# Editing a helical minibinder against an Rrf2 family regulator

The target is an Rrf2 family transcriptional regulator.

Target sequence: MNHLLNISEGCSLAFHGLALIAENAPKRLNVKSVAAELQASEAHLAKVFQRLNKAGIISSVRGPSGGFVLNGPADEVSFLNVYEALEGVIKLNRCPLGKAVCSFNKCIFQGKLTKITRDMYKALDEIKLSDFTAEKN

Starting binder: SSSFEKFMRMMAKIAEQLQELLDEIEKGGGGDEDEEIKEEIIRLLNFALDLRDFADRRLRRRRS

Predicted structure:
Amino acid sequence: MNHLLNISEGCSLAFHGLALIAENAPKRLNVKSVAAELQASEAHLAKVFQRLNKAGIISSVRGPSGGFVLNGPADEVSFLNVYEALEGVIKLNRCPLGKAVCSFNKCIFQGKLTKITRDMYKALDEIKLSDFTAEKN
Amino acid sequence: SSSFEKFMRMMAKIAEQLQELLDEIEKGGGGDEDEEIKEEIIRLLNFALDLRDFADRRLRRRRS
């Protein structure tokens, strides 16, 4: 089956975690505190944050007052950019193989699912990390 | 803000469309191939609902 949008729990965790980091800027947040707030696995969140750090979306500082902050202009990073940093650049397949995907009205069904996925993609691109950093706008 | 409201409404619309698609598949009754696509739709549905609730919570905090 061709995945129209690869969704992982890590991606959802990234969105929630980044919102917390953005809302608390310039205060640095560590993995333990974010995981407690989200009621999430520390180990899983740490891996997600390391990937976001490697992608340049967040920066880390070691030490007792260390943690994570946003890296760079928050208005230039969308949720789509975050998704692509974790899951790779999306390449939408218009026509997945029918025998693997759907057993009825494949063209209409695949068209509907493709449109929904494109709407999701667009929505992810329209929300920025800066939407969380201030109560302006 | 309007960005949270727009995002919330889009996630709600997406979730509604995914639920309709899931209902269509369940009416048609399918084989094992339909189970894989149903699982994908459910994953997308849960993701959209999570993001809707995420945005709604932020929107409520900003209004109050």

All structures and outcomes here are a model's predictions, plausible but untested by experiment.

## The end of helix 2 and its neighbours

The first variant, R43I with R58A, scores level with the starting binder, which stays. Binder Arg43 only grazes target Ile7, so has little to lose. Ala58 gives up arginine's salt bridge to target Glu23 and its contact with Phe132, suggesting that neither is essential here.

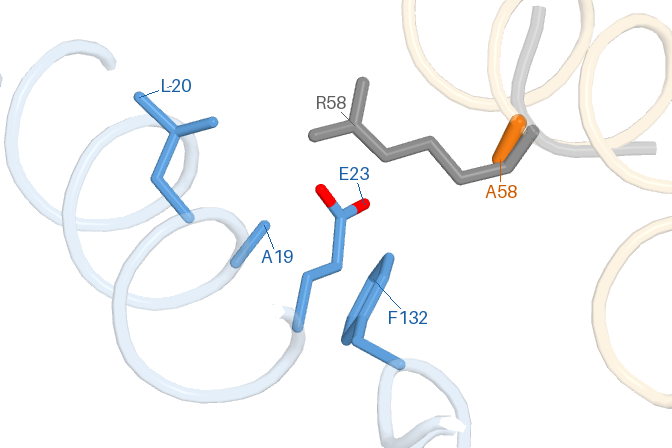
R58A beside target Ala19, Leu20, Glu23 and Phe132, with the old side chain gray, the new orange and the target blue. Only one of the repeated predictions is pictured each time, with dashes for its possible hydrogen bonds; a bond that most other predictions lack is treated as absent in the text.

With M10Q and R58N, the modelled interface improves, and both edits are carried forward. Gln10, on helix 1, keeps methionine's contact with target Ala123, while its amide adds a hydrogen bond to Glu126. Asn58 loses the salt bridge but still meets target Phe132, which binder Arg62 now engages too. Either edit could be responsible.

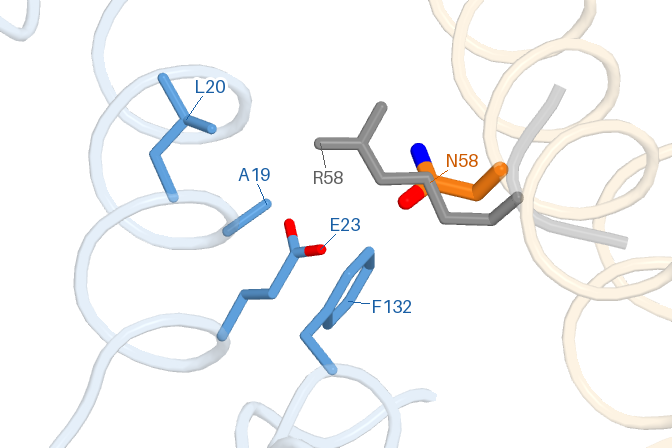
R58N near target Glu23 and Phe132.

I37L with N58V makes no appreciable difference and is dropped. Leu37 lies against target Phe109, whereas isoleucine skimmed Leu113. Val58 meets target Phe132 as asparagine did, so that contact apparently needs no polar group.

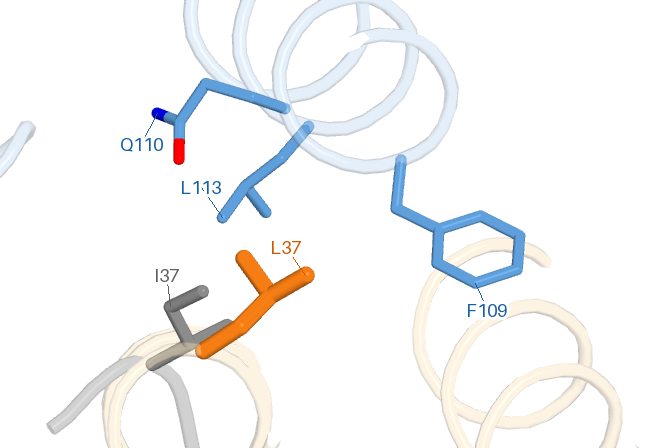
I37L beside target Phe109, Gln110 and Leu113.

## Along the two helices

S3Y with A48M is strongly disfavored by the calculation. Both enlarge small side chains at the contact surface: Tyr3 presses against target Asp131, and Met48 against Met120. The binder shifts, its Phe4 losing target Ile127 and Phe132, and its Met11 losing Met120. The added bulk may prevent the original seating.

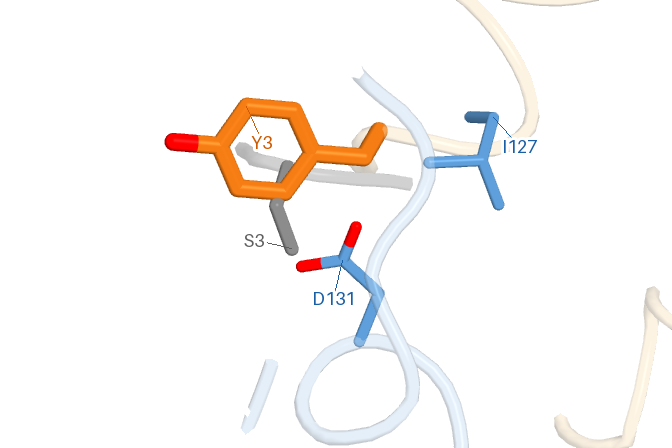
S3Y beside target Ile127 and Asp131.

The modelled interface deteriorates with E40Q and D50M. Binder Glu40 had hydrogen-bonded to target His3 and touched Leu4, but glutamine finds no lasting partner. Met50 cannot reproduce aspartate's hydrogen bonds to target Ser12 and His16 and rests against Ser8 instead. The pose also moves, obscuring which loss matters.

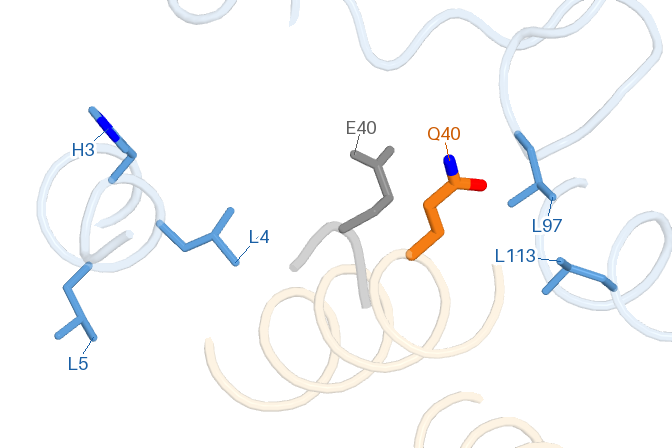
E40Q near target His3, Leu4 and Leu5.

For F4K with L44G, the predicted effect is neutral, and neither is kept. Lys4 loses target Ile127 but still covers Asp131 and Phe132, as its long aliphatic stem allows. Gly44 surrenders most of leucine's contact with target Leu5 and Ile7. New contacts, such as binder Phe7 with target Phe79, may compensate.

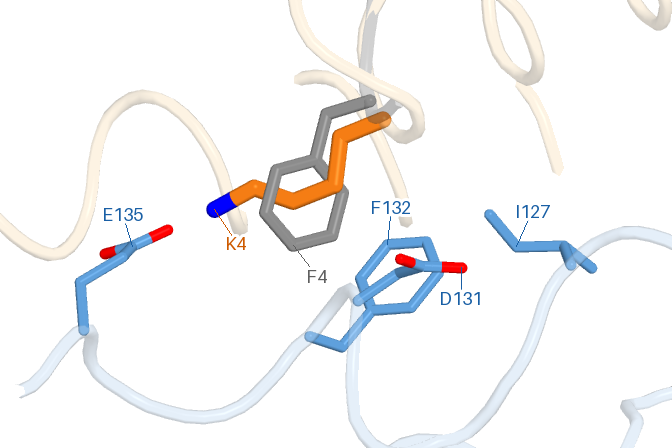
F4K beside target Ile127, Asp131 and Phe132.

R61K with R62M is inferior by the score. Lys61, though still positive, loses arginine's salt bridge to target Glu23. Met62 stays against target Phe132 but lacks the guanidinium that hydrogen-bonded to the backbone there and at Asp131. The binder shifts, suggesting that these arginines help locate the end of helix 2.

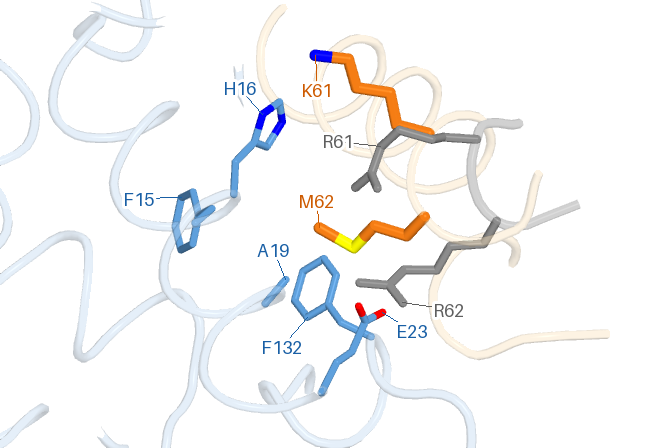
R61K and R62M near target His16, Glu23 and Phe132, with the old binder laid onto the new pose.

E33D with F54Y has a negative predicted effect. Either acid at 33 only brushes target Lys106, making 54 the likelier cause. Binder Phe54 sits among target His16, Ala19, Phe79 and Phe132. Tyrosine hydrogen-bonds to His16 and reaches Ile7 but leaves Ala19 and Phe79, as though its hydroxyl suits this mostly nonpolar pocket poorly.

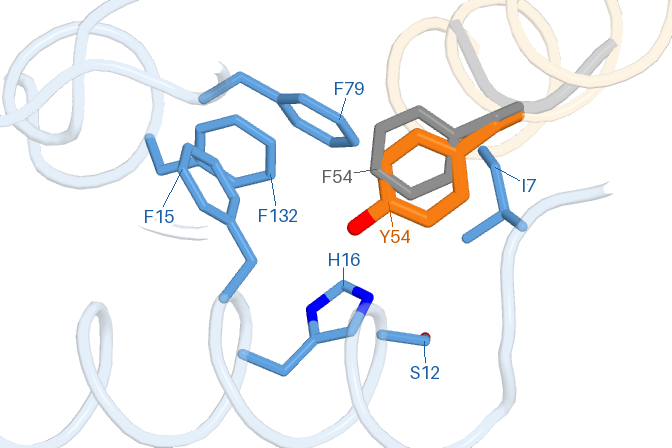
F54Y among target Ile7, His16, Phe79 and Phe132, with the old binder laid onto the new pose.

With L21Y and I41W, the modelled interface deteriorates sharply. Binder Leu21 lies against target Phe109, Lys112 and Leu113, and Ile41 meets Leu113. Tyr21 abandons Phe109 and Leu113, while Trp41 spreads over all of this patch and Ile116. The large rings probably compete for space that aliphatic side chains fill comfortably.

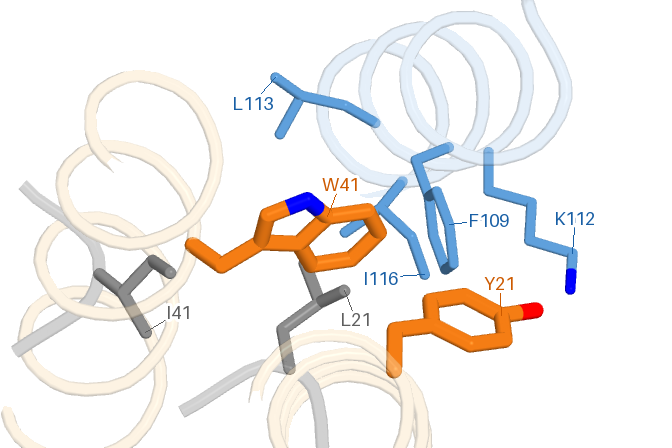
L21Y and I41W against target Phe109, Lys112, Leu113 and Ile116.

L18E with N58W is superior by the score and becomes the best design so far. Glu18 touches target Ile116 just as leucine did. Trp58 extends beyond target Phe132 to Ala19, Leu20 and Glu23, while binder Arg61 and Arg62 gain salt bridges to target Glu37 and Glu23, respectively. The broad indole covering nonpolar surface is the likelier source of the gain, though it is not tested alone.

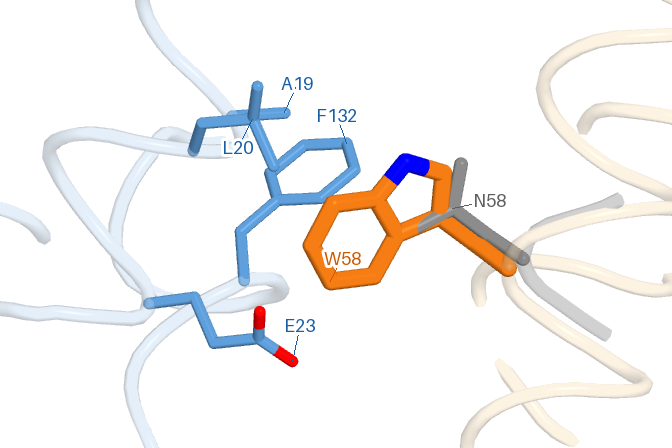
N58W among target Ala19, Leu20, Glu23 and Phe132.

## The middle of helix 2 and the interface rim

R43Q with N46D leaves the score essentially unchanged and is not adopted. Neither original residue has a stable target contact. Gln43 merely grazes target Ile7 and Asp46 finds no partner, so the added net negative charge seems to matter little here.

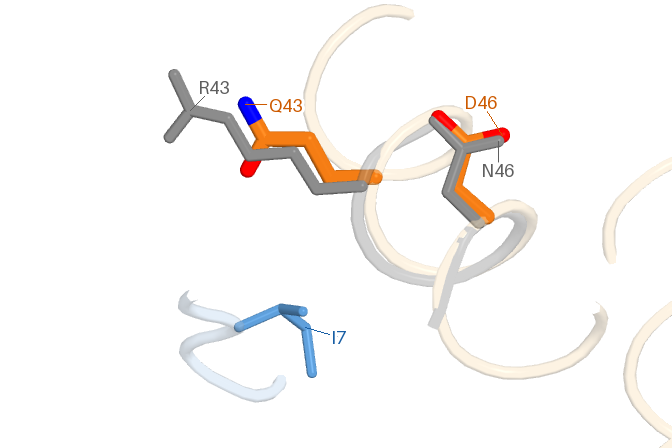
R43Q and N46D near target Ile7.

The calculation is equally indifferent to I41A with R43Q, and both are set aside. Ala41 keeps only a trace of isoleucine's contact with target Leu113, and Gln43 again skims Ile7. Binder Asp34 picks up target Phe109, perhaps offsetting the loss.

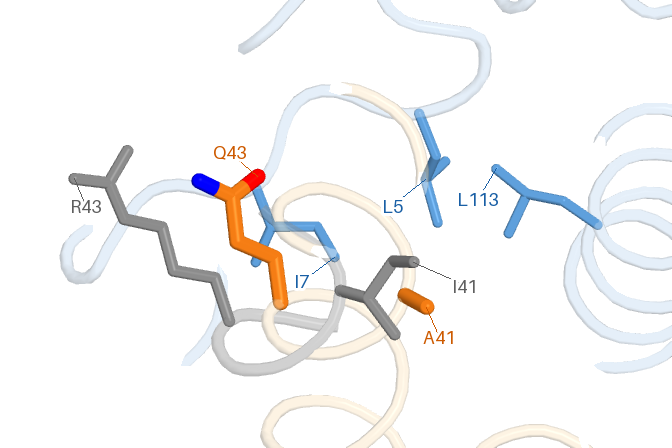
I41A and R43Q near target Leu5, Ile7 and Leu113.

S3P with D50M also scores level and is not retained. Pro3 replaces a hydrogen bond to target Asp131 with simple contact. Met50 trades the bonds to target Ser12 and His16 for contact with Ser12, while binder Glu40 regains its bond to target His3. Aspartate's hydrogen bonds thus look dispensable in this background.

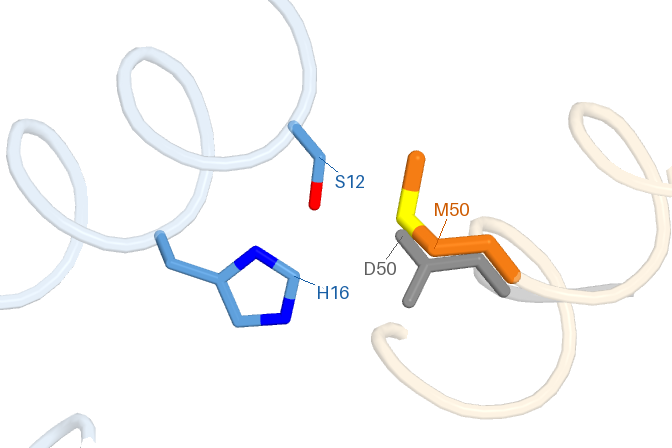
D50M beside target Ser12 and His16.

E24D with E40Q has no clear predicted effect, so the best design so far stands. The shorter Asp24 loses contact with target Phe109 but preserves the salt bridge to Lys112. Binder Glu40 has no persistent partner in this background, which may be why glutamine, brushing target Asn2 and Leu4, now costs nothing evident.

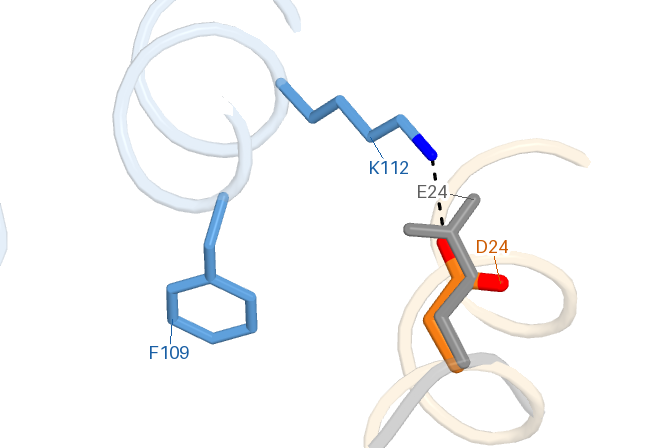
E24D beside target Phe109 and Lys112.

## The hydrophobic face

F47L with W58R is disfavored. Binder Phe47 spans target Ile7, Ser12, Phe15 and Met120, whereas the smaller leucine only grazes Ser8 and Phe15. Arg58 forms a salt bridge to target Glu23 but leaves Ala19, Leu20 and Phe132, and binder Arg62 loses its own bridge to Glu23. Losing either ring's coverage could explain the decline.

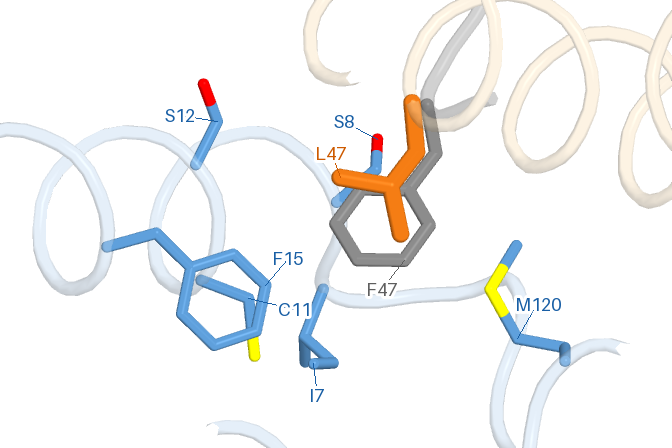
F47L among target Ile7, Ser12, Phe15 and Met120.

E18L with L44M is neither superior nor inferior, and is dropped. Leu18 meets target Ile116 as glutamate does, supporting the idea that Trp58 drove the earlier gain. Met44 keeps target Ile7 and exchanges Leu4 and Leu5 for Leu113, one nonpolar surface for another.

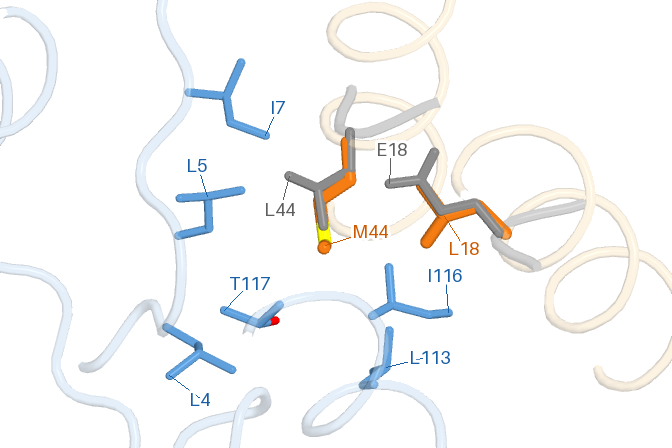
E18L and L44M near target Leu4, Leu5, Ile7, Leu113 and Ile116.

With L21I and L44F, the modelled interface holds steady, and the edits are not kept. Ile21 preserves leucine's contacts with target Phe109, Lys112 and Leu113. Phe44 leaves target Leu4 and Leu5, keeps Ile7 and reaches Ile116 and Met120. Position 44 apparently accommodates very different sizes.

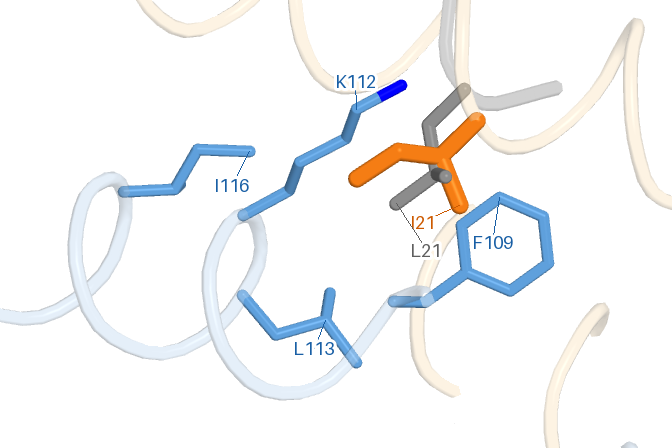
L21I against target Phe109, Lys112 and Leu113.

For E24V with F54Y, the predicted effect is strongly negative. Val24 loses the salt bridge to target Lys112 and the contact with Phe109. Tyr54 again hydrogen-bonds to target His16, leaving Phe15, Ala19 and Phe79, and binder Phe47 and Leu51 also lose Phe15. Tyrosine's repeated association with a decline casts suspicion on it, though the lost charge pair may contribute.

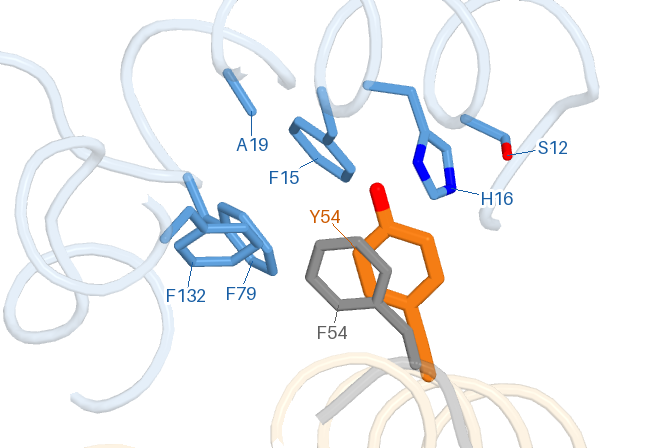
F54Y among target Phe15, His16, Ala19, Phe79 and Phe132.

## What the target wants

The best design overall carries M10Q, L18E and R58W relative to the start. It is far superior by the score, with a confidently predicted interface.

Final binder: SSSFEKFMRQMAKIAEQEQELLDEIEKGGGGDEDEEIKEEIIRLLNFALDLRDFADRWLRRRRS

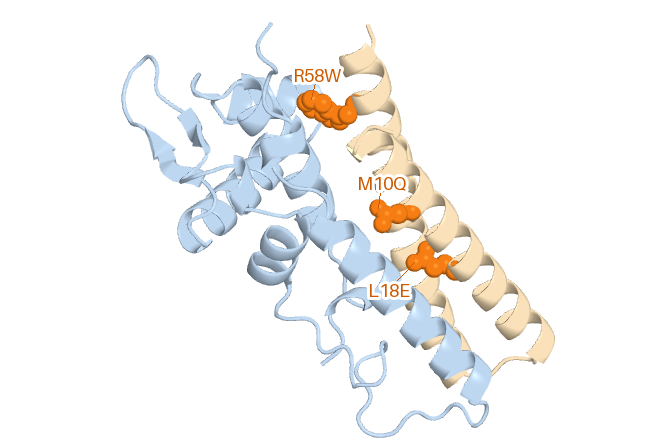
The final complex, with the target pale blue, the binder pale orange and the side chains that differ from the start as orange spheres.

The predictions favor an aromatic face on binder helix 2: Phe47 against target Phe15 and Met120, Phe54 reaching Ala19 and Phe79, and Trp58 covering Ala19, Leu20 and Phe132. Beyond these, they favor arginines at 61 and 62, which engage target Glu23, Glu37 and the backbone around Phe132.

On helix 1, they favor Gln10 beside target Glu126, a medium aliphatic residue at 21 against Phe109 and Leu113, and an acid at 24 for Lys112. Binder Phe7, Met11 and Ile14 line the target surface from Asp119 to Ile127, but are never varied.

Binder positions 18, 43, 44 and 46 appear permissive. The calculation disfavors variants with tyrosine at 54, paired large rings at 21 and 41, or added bulk at both 3 and 48, even where these make new contacts. Because every edit comes with a partner, these single-residue preferences remain inferences.